# A minibinder against an archaeal peptidase, step by step

The starting design is a helical minibinder of 68 residues. It rests its third and fourth helices on an archaeal Peptidase S24/S26A/S26B/S26C domain-containing protein and runs its C-terminal tail along that target's strands.

Target sequence: MDSRFLDIRVKGDSMWPTLEDGSVVRFERISGTALQINQIVLCNHPLRAKFLVIKRISSIDDKTAFLVGDNPDPTASEDSHNFGRVEIKNILACMIEN

Starting binder sequence: SIIEYFIRLLEYLVKNGSEKAFEILKEYFQENIIKASEILEEVERRLSSPEHLRRLEEYREALAPEVQ

Predicted complex (target, then binder):
């Protein structure tokens, strides 16, 4: 299967210092590969329609994942501490390293 | 189809340059991030010139949607 890349420009500080504001990072669309703890993912925001966010998988089971921002400042963004676990179907892409 | 329109617009941008085409694609990619990935993939499949493929990669970065 051909590569399904998308490049994303990071906006804001939710994943600081791992991903800095303004940087361009590469994701690959999910195509049957199992998701794993510590992967950085692009996912639908569970409470905002048509709104995607970048988060890290902190824990995962068959149906849901607990997603967190890397920034130690709890006010840097909302994550699963605020909106709860996210269904796996809403995890759309996983960051890859060049 | 609307997807085919954007595929052809991106091909046009890669081959000719165009500020107008870039702005149209930038706006669409920001609102349709997954479809943007599909459009880029298809254009990459259609192009054969190494120079055009290099320009596509430059545009891929320049058109990158912003995500929080």
């Amino acid at each position: 299967m051909d590569s399904r890349f998308l490049d994303i420009r990071v906006k804001g500080d939710s994943m600081w210092p791992t991903l800095e504001d303004g940087s361009v990072v590469r994701f690959e669309r999910i195509s049957g590969t199992a998701l794993q703890i510590n992967q950085i993912v692009l996912c639908n925001h569970p409470l905002r329609a048509k709104f995607l966010v970048i988060k890290r998988i902190s824990s995962i089971d068959d149906k849901t994942a607990f997603l967190v921002g890397d920034n130690p400042d709890p006010t840097a963004s909302e994550d699963s501490h605020n909106f709860g676990r996210v269904e796996i179907k809403n995890i759309l892409a996983c960051m890859i390293e060049n | 189809s609307i997807i085919e329109y954007f595929i052809r617009l991106l091909e046009y941008l890669v081959k000719n340059g165009s500020e107008k085409a870039f702005e149209i694609l930038k706006e669409y990619f920001q609102e349709n991030i997954i479809k943007a990935s599909e459009i880029l993939e298809e254009v990459e499949r259609r192009l054969s010139s190494p120079e055009h493929l290099r320009r596509l990669e430059e545009y891929r970065e320049a058109l990158a949607p912003e995500v929080q």

The binder's third helix lies near the target's N-terminal stretch and Arg29, and its fourth near target Asp7 and Arg26. The tail forms backbone hydrogen bonds with target Arg9, Lys11 and Ile54. Every structure and outcome here comes from computation rather than measurement.

## Step 1: E38Q

Binder Glu38, in the third helix, forms a salt bridge with target Arg29. What happens to binding when E38Q removes its charge?

It is predicted to stay put. Gln38 hardly reaches Arg29, so this salt bridge seems to contribute little. The starting design is kept.

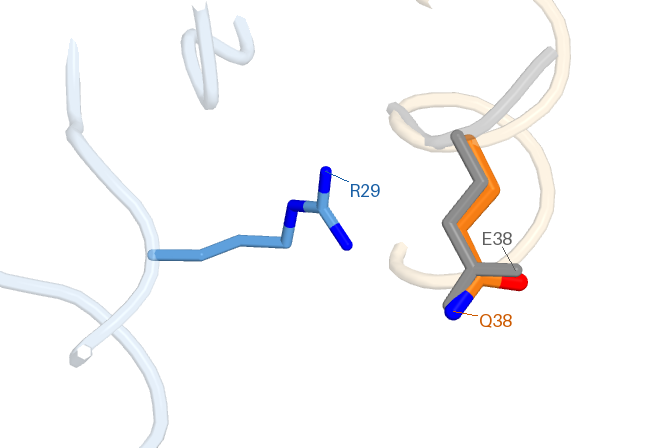
E38Q beside target Arg29, with the old side chain gray, the new one orange and the target blue. Only one of the repeated predictions is pictured each time, with dashes for its possible hydrogen bonds; the description keeps to bonds found in a majority of the models.

## Step 2: V67D

Val67, in the binder's tail, nestles among target Ile8, Leu42, Leu52, Val53 and Ile54 while its backbone pairs with Arg9 and Lys11. What verdict would you give V67D?

Unfavourable; predicted binding falls sharply. The variant cannot be placed reliably on the target. A likely reason is the cost of stripping water from a carboxylate to bury it among hydrophobic side chains.

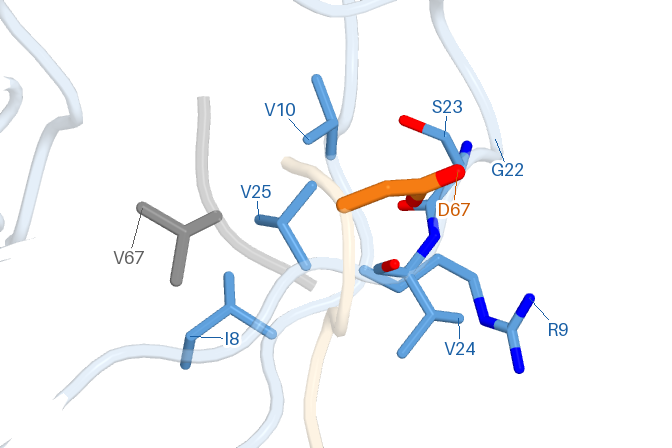
V67D overlaid on the earlier design's pose, near target Ile8, Arg9, Val10 and Val24.

## Step 3: V67E

V67E puts a longer acidic side chain in place of the same valine in its hydrophobic pocket. Would this variant bind more weakly than the best design so far, or more strongly?

Far more weakly, by prediction, and again no dependable pose emerges. An extra methylene apparently does nothing to make the charge acceptable here.

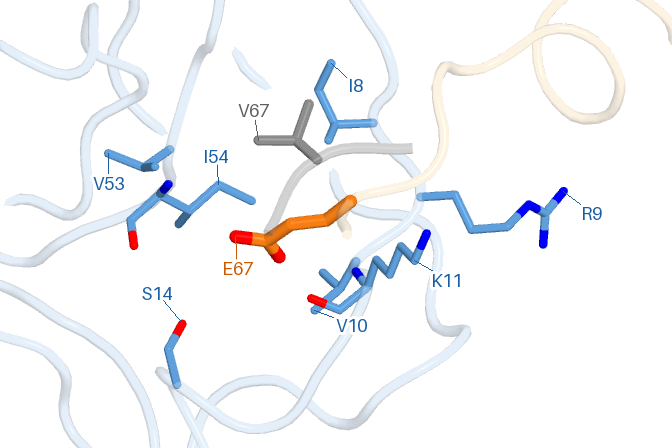
V67E overlaid on the earlier design's pose, near target Ile8, Lys11, Val53 and Ile54.

## Step 4: S37N

Ser37, in the binder's third helix, touches target Leu6 and Arg29 and hydrogen-bonds to both Arg29 and the Phe5 backbone. What happens to binding in the S37N variant?

It is expected to drop steeply, and the binder's placement becomes uncertain. Asparagine can form hydrogen bonds too, but its amide may not fit the geometry that suits serine's short hydroxyl.

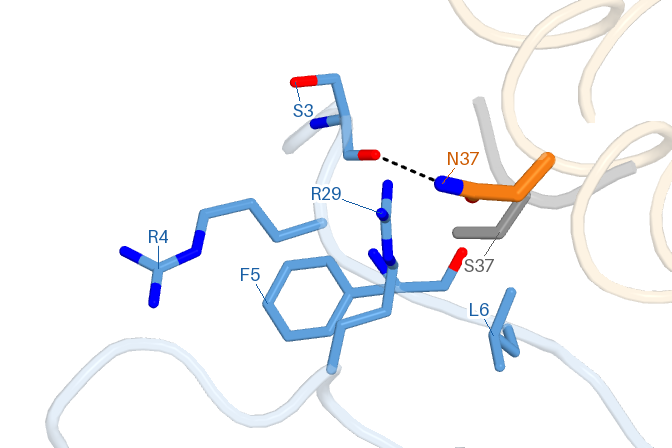
S37N with target Phe5, Leu6 and Arg29.

## Step 5: S37E

S37E replaces that serine, which is bonded to target Phe5 and Arg29, with a negatively charged residue. How would you judge it?

Unfavourable; modelled binding goes far down. With no trustworthy pose, the cause is open, though a carboxylate may be poorly solvated so close to the target's backbone and Leu6. Having an arginine nearby is evidently not enough.

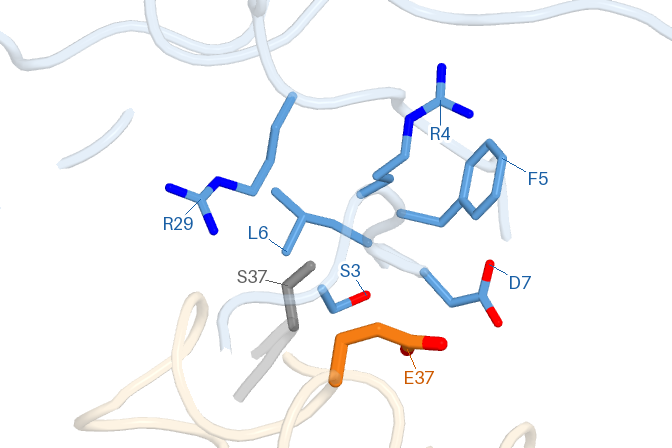
S37E with target Phe5, Leu6, Asp7 and Arg29.

## Step 6: I33Q

Ile33, also in the binder's third helix, leans against target Leu52. Would I33Q bind more weakly or more strongly than the best design so far?

More weakly, the prediction suggests. It yields no clear bound arrangement, but a polar amide is plausibly a poorer partner for leucine than isoleucine's hydrocarbon.

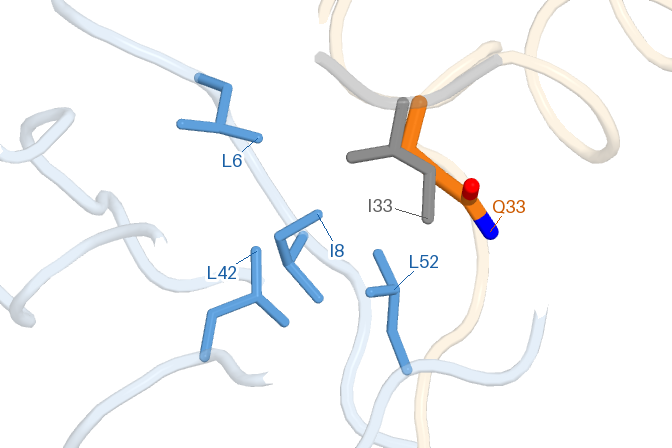
I33Q among target Leu6, Ile8, Leu42 and Leu52.

## Step 7: R60I

Arg60, in the binder's fourth helix, touches target Asp7 and lies close to the like charge of target Arg26. What happens to binding with R60I?

It is predicted to go down. Ile60 still touches Asp7, and binder Ala64 gains contact with target Val24. However, binder Ser37 loses its bond to target Phe5, and the salt bridges from binder Glu41 and Glu57 to target Arg29 and Arg26, respectively, disappear. Those losses may outweigh any relief from repulsion.

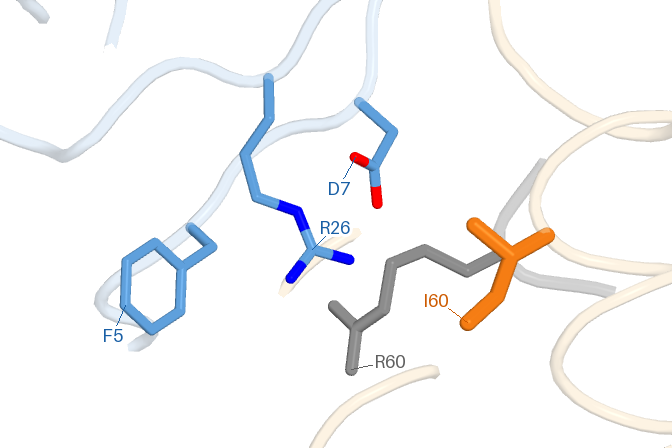
R60I with target Phe5, Asp7 and Arg26.

## Step 8: E41W

Glu41, in the binder's third helix, forms a salt bridge with target Arg29 but also sits near the negative charge of target Asp2. What verdict would you give E41W?

Favourable; predicted binding rises greatly. Trp41 lies against target Met1. The salt bridge goes, as do the bond from binder Ser37 to target Phe5 and the contact of binder Pro65 with target Ile8. A broad ring against methionine, together with the removal of an acid beside Asp2, probably more than compensates. E41W is carried forward in the best design so far.

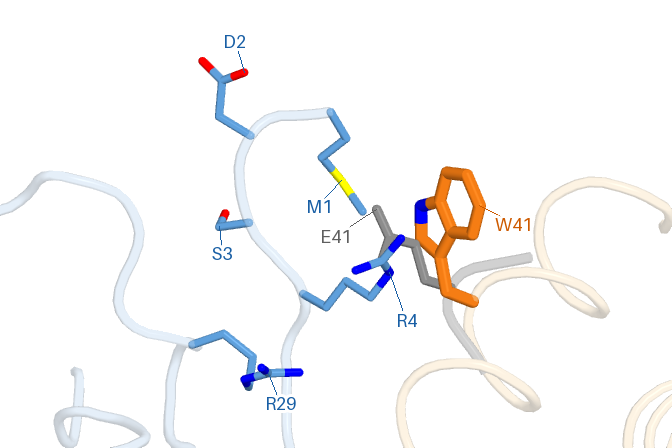
E41W with target Met1, Asp2, Ser3 and Arg29.

## Step 9: I33Y

I33Y exchanges the binder isoleucine resting on target Leu52 for an aromatic residue. Would binding be weaker or stronger?

Weaker, according to the prediction, even though Tyr33 reaches target Leu6 and Leu92 as well as Leu52. In the tail, Gln68 gives up its backbone pairing with target Ile54 and bonds to target Ser14. The bulkier ring may shift the binder at the tail's expense.

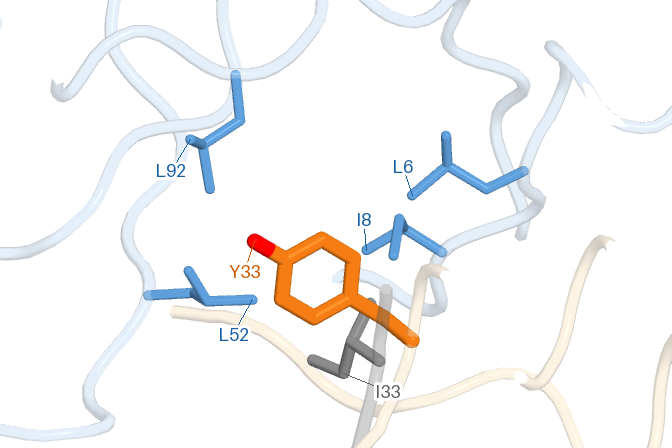
I33Y among target Leu6, Ile8, Leu52 and Leu92.

## Step 10: W41E and P65V

Binder Trp41 contacts target Met1, and Pro65 in the tail pairs its backbone with target Arg9. What happens to binding when W41E and P65V come together?

It is expected to fall a long way. Glu41 regains its salt bridge with target Arg29, but leaves Met1 and again lies beside Asp2. Val65 keeps the backbone bond, while binder Gln68 loses its pairing with target Ile54. Given step 8, losing tryptophan is a likely cause, although the effect of P65V cannot be separated out.

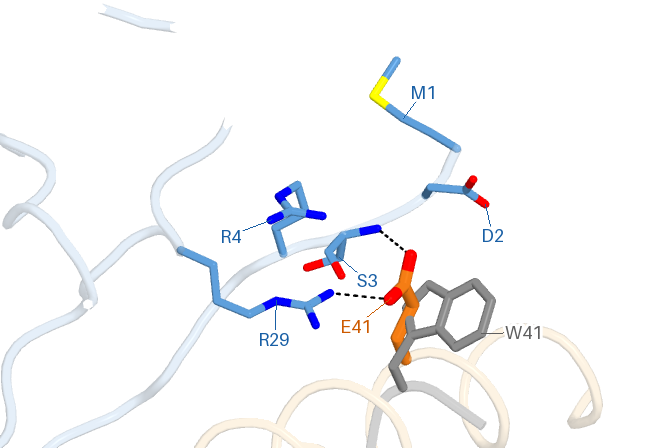
W41E with target Met1, Asp2, Ser3 and Arg29.

## Step 11: A64G and E66A

In the binder's tail, Ala64 touches target Asp7 and Ile8, and Glu66 lies against target Arg9 and Lys11. How would you judge A64G combined with E66A?

Unfavourable; computed binding is much weaker. Both shortened residues now only graze the target. Glycine may loosen the tail, and alanine removes an acid from beside two basic residues, but the loss cannot be assigned to either substitution alone.

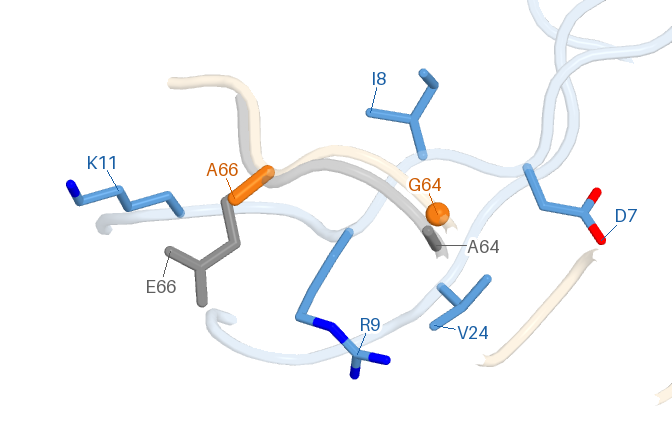
A64G and E66A with target Asp7, Ile8, Arg9 and Lys11.

## Step 12: I34Q

In the best design so far, Ile34 of the third helix rests against target Arg29. Would the I34Q variant bind more weakly or more strongly?

More weakly, as modelled. Gln34 makes only glancing contact with target Leu6, Arg29 and Leu92. Two leucines and the hydrocarbon stem of an arginine probably suit a nonpolar partner better.

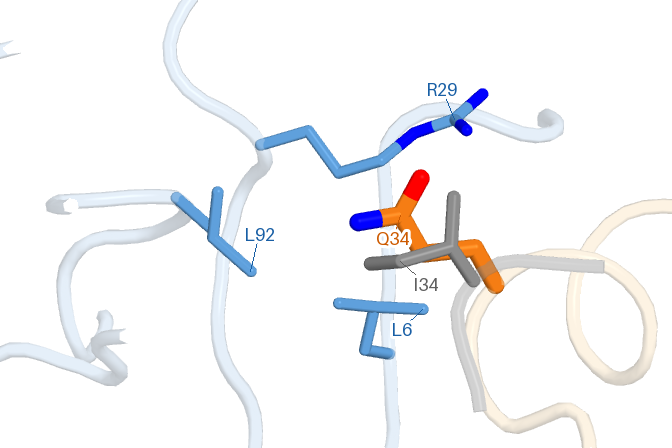
I34Q with target Leu6, Arg29 and Leu92.

## Step 13: S37W

Binder Ser37 now touches only target Leu6. What happens to binding when S37W puts a large ring there?

It is predicted to hold roughly level. Trp37 hydrogen-bonds to the backbone of target Arg4 and Phe5 and spreads across a surface that includes Leu6, Phe27, Arg29, Leu42 and Ala93. The contacts do not explain why this brings no gain. Size alone seems an unlikely reason for the earlier losses at this position, though those variants lacked Trp41. Serine stays.

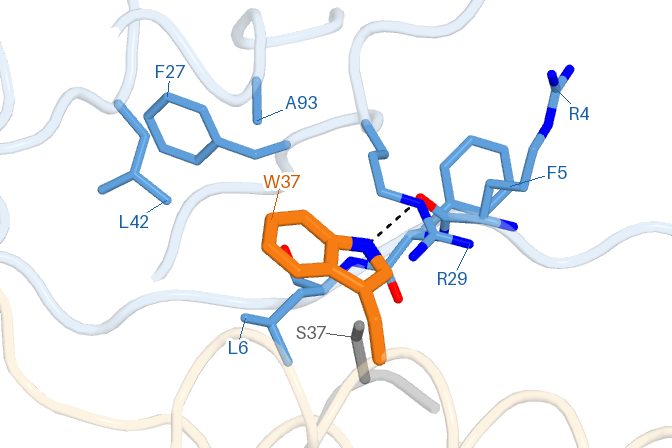
S37W among target Arg4, Phe5, Leu6, Phe27, Arg29, Leu42 and Ala93.

## Step 14: V67D

Binder Val67 still occupies the pocket formed by target Ile8, Leu42, Leu52, Val53 and Ile54. What verdict would you give V67D with Trp41 present?

Unfavourable; predicted binding drops heavily. Asp67 hydrogen-bonds to the backbone of target Arg9 and Lys11 and touches Leu52 and Ile54, but no longer meets Ile8, Leu42 or Val53. Binder Gln68 also loses its backbone pairing with Ile54. Trp41 apparently cannot make up for a charge in this pocket.

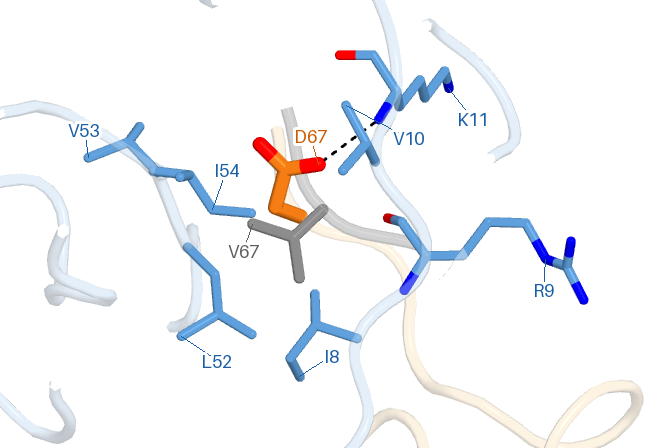
V67D with target Ile8, Arg9, Lys11, Leu52 and Ile54.

## Step 15: V67L

V67L replaces the same pocket-filling valine with another hydrophobic residue. Would it bind more weakly than the best design so far, or more strongly?

Far more weakly, by prediction, with no convincing placement on the target. Hydrophobicity alone therefore seems insufficient. Valine is smaller and branches next to the backbone, which may both fit the pocket and favour the extended shape needed to pair with a strand.

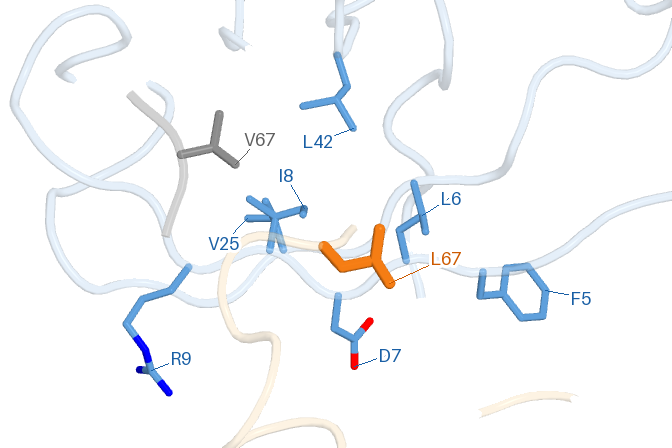
V67L overlaid on the earlier design's pose, near target Leu6, Ile8, Arg9 and Leu42.

## Step 16: E61Y

Glu61, in the binder's fourth helix, hydrogen-bonds through its backbone to target Arg9. What happens to binding in the E61Y variant?

It is expected to stay about the same. Tyr61 keeps that bond and touches target Val24, while binder Trp41 gains contact with target Asp2. A bond made by the backbone may leave the side chain fairly free to vary. The substitution is not kept.

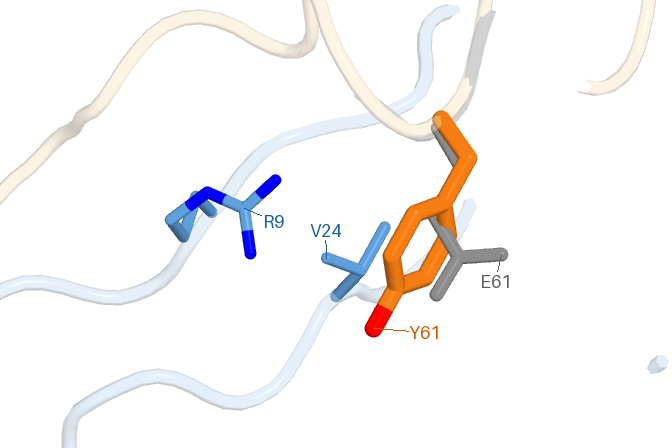
E61Y with target Arg9 and Val24.

## Step 17: W41E and A62E

Binder Trp41 lies on target Met1, whereas Ala62 in the fourth helix only brushes target Arg9. How would you judge W41E together with A62E?

Unfavourable; modelled binding is far weaker. Glu41 touches target Ser3 instead of Met1, and Glu62 scarcely engages Arg9 despite its opposite charge. As in step 10, losing tryptophan is the likely explanation, though A62E may contribute.

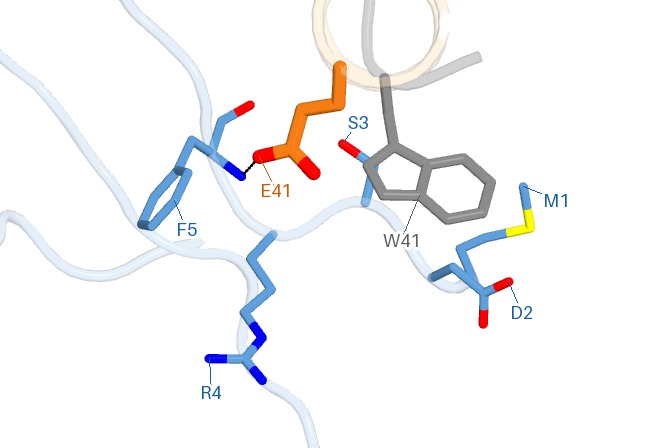
W41E with target Met1, Asp2, Ser3, Arg4 and Phe5.

## Step 18: I34F and E61V

Binder Ile34 touches target Arg29, and the backbone of binder Glu61 bonds to target Arg9. Would combining I34F and E61V make binding weaker or stronger?

Stronger, the prediction indicates. Phe34 spans target Leu6, Arg29 and Leu92, Val61 keeps the backbone bond, and binder Trp41 adds contact with target Asp2. Fuller coverage of the leucine patch is a plausible reason, but neither substitution is tested alone. Both are carried forward.

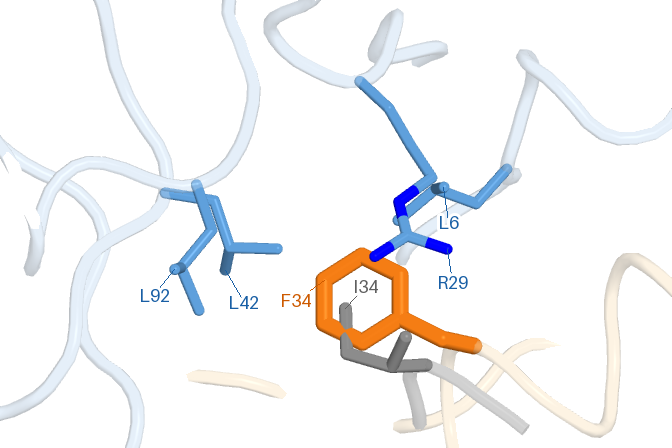
I34F among target Leu6, Arg29, Leu42 and Leu92.

## Step 19: R45K

Arg45, in the binder's third helix, has no consistent contact with the target. What happens to binding with R45K?

It is predicted to go up, although Lys45 has no lasting contact either. Binder Ser37 gains contact with target Ser3, Trp41 gains packing against target Met1, and binder Lys26 is no longer close to the like charge of target Arg9. A small repositioning is possible, but the contacts offer no direct explanation. R45K is kept.

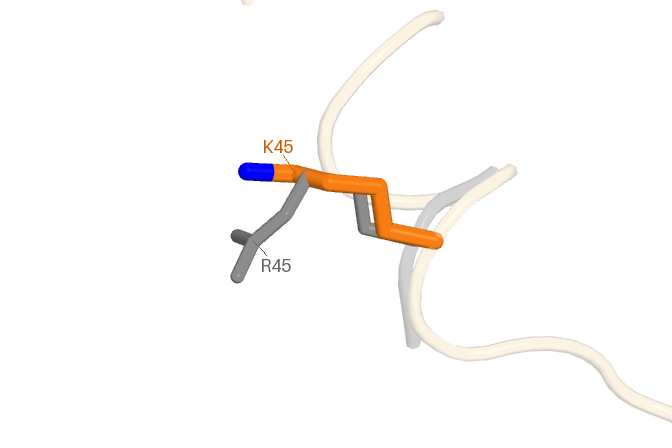
R45K on the binder, with no target residue close enough to be drawn.

## The resulting design

The best design overall carries I34F, E41W, R45K and E61V. It is predicted to bind far better than the starting design, and its interface is modelled with confidence.

Final binder sequence: SIIEYFIRLLEYLVKNGSEKAFEILKEYFQENIFKASEILWEVEKRLSSPEHLRRLEEYRVALAPEVQ

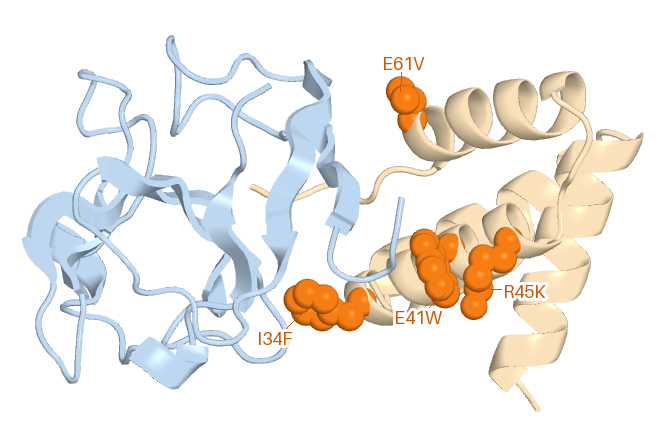
The whole final complex, with the target pale blue, the binder pale orange and the side chains changed by I34F, E41W, R45K and E61V as orange spheres.

## What this target wants from a binder

The predictions favour a tail whose backbone pairs with target Arg9, Lys11 and Ile54, with valine at binder position 67 filling the hydrophobic pocket. Acids fare badly there, and so does leucine. Binder Ala64 and Glu66 are best not trimmed together.

Along the binder's third helix, they favour nonpolar side chains of the appropriate shape. Trp41 against the target's N-terminus gives the largest predicted gain, and glutamate there is to be avoided despite its salt bridge. Position 33 prefers isoleucine to glutamine or tyrosine beside target Leu52. Position 34 suits a hydrophobic residue facing target Leu6, Arg29 and Leu92. Position 37 accepts serine or, alongside Trp41, tryptophan, while asparagine and glutamate do poorly in the starting design.

Elsewhere on the binder, the predictions prefer arginine to isoleucine at position 60 and, for unclear reasons, lysine to arginine at position 45. Positions 38 and 61 appear more tolerant. Above all, they favour preserving the tail's fit and Trp41, since extra contacts alone do not reliably improve predicted binding.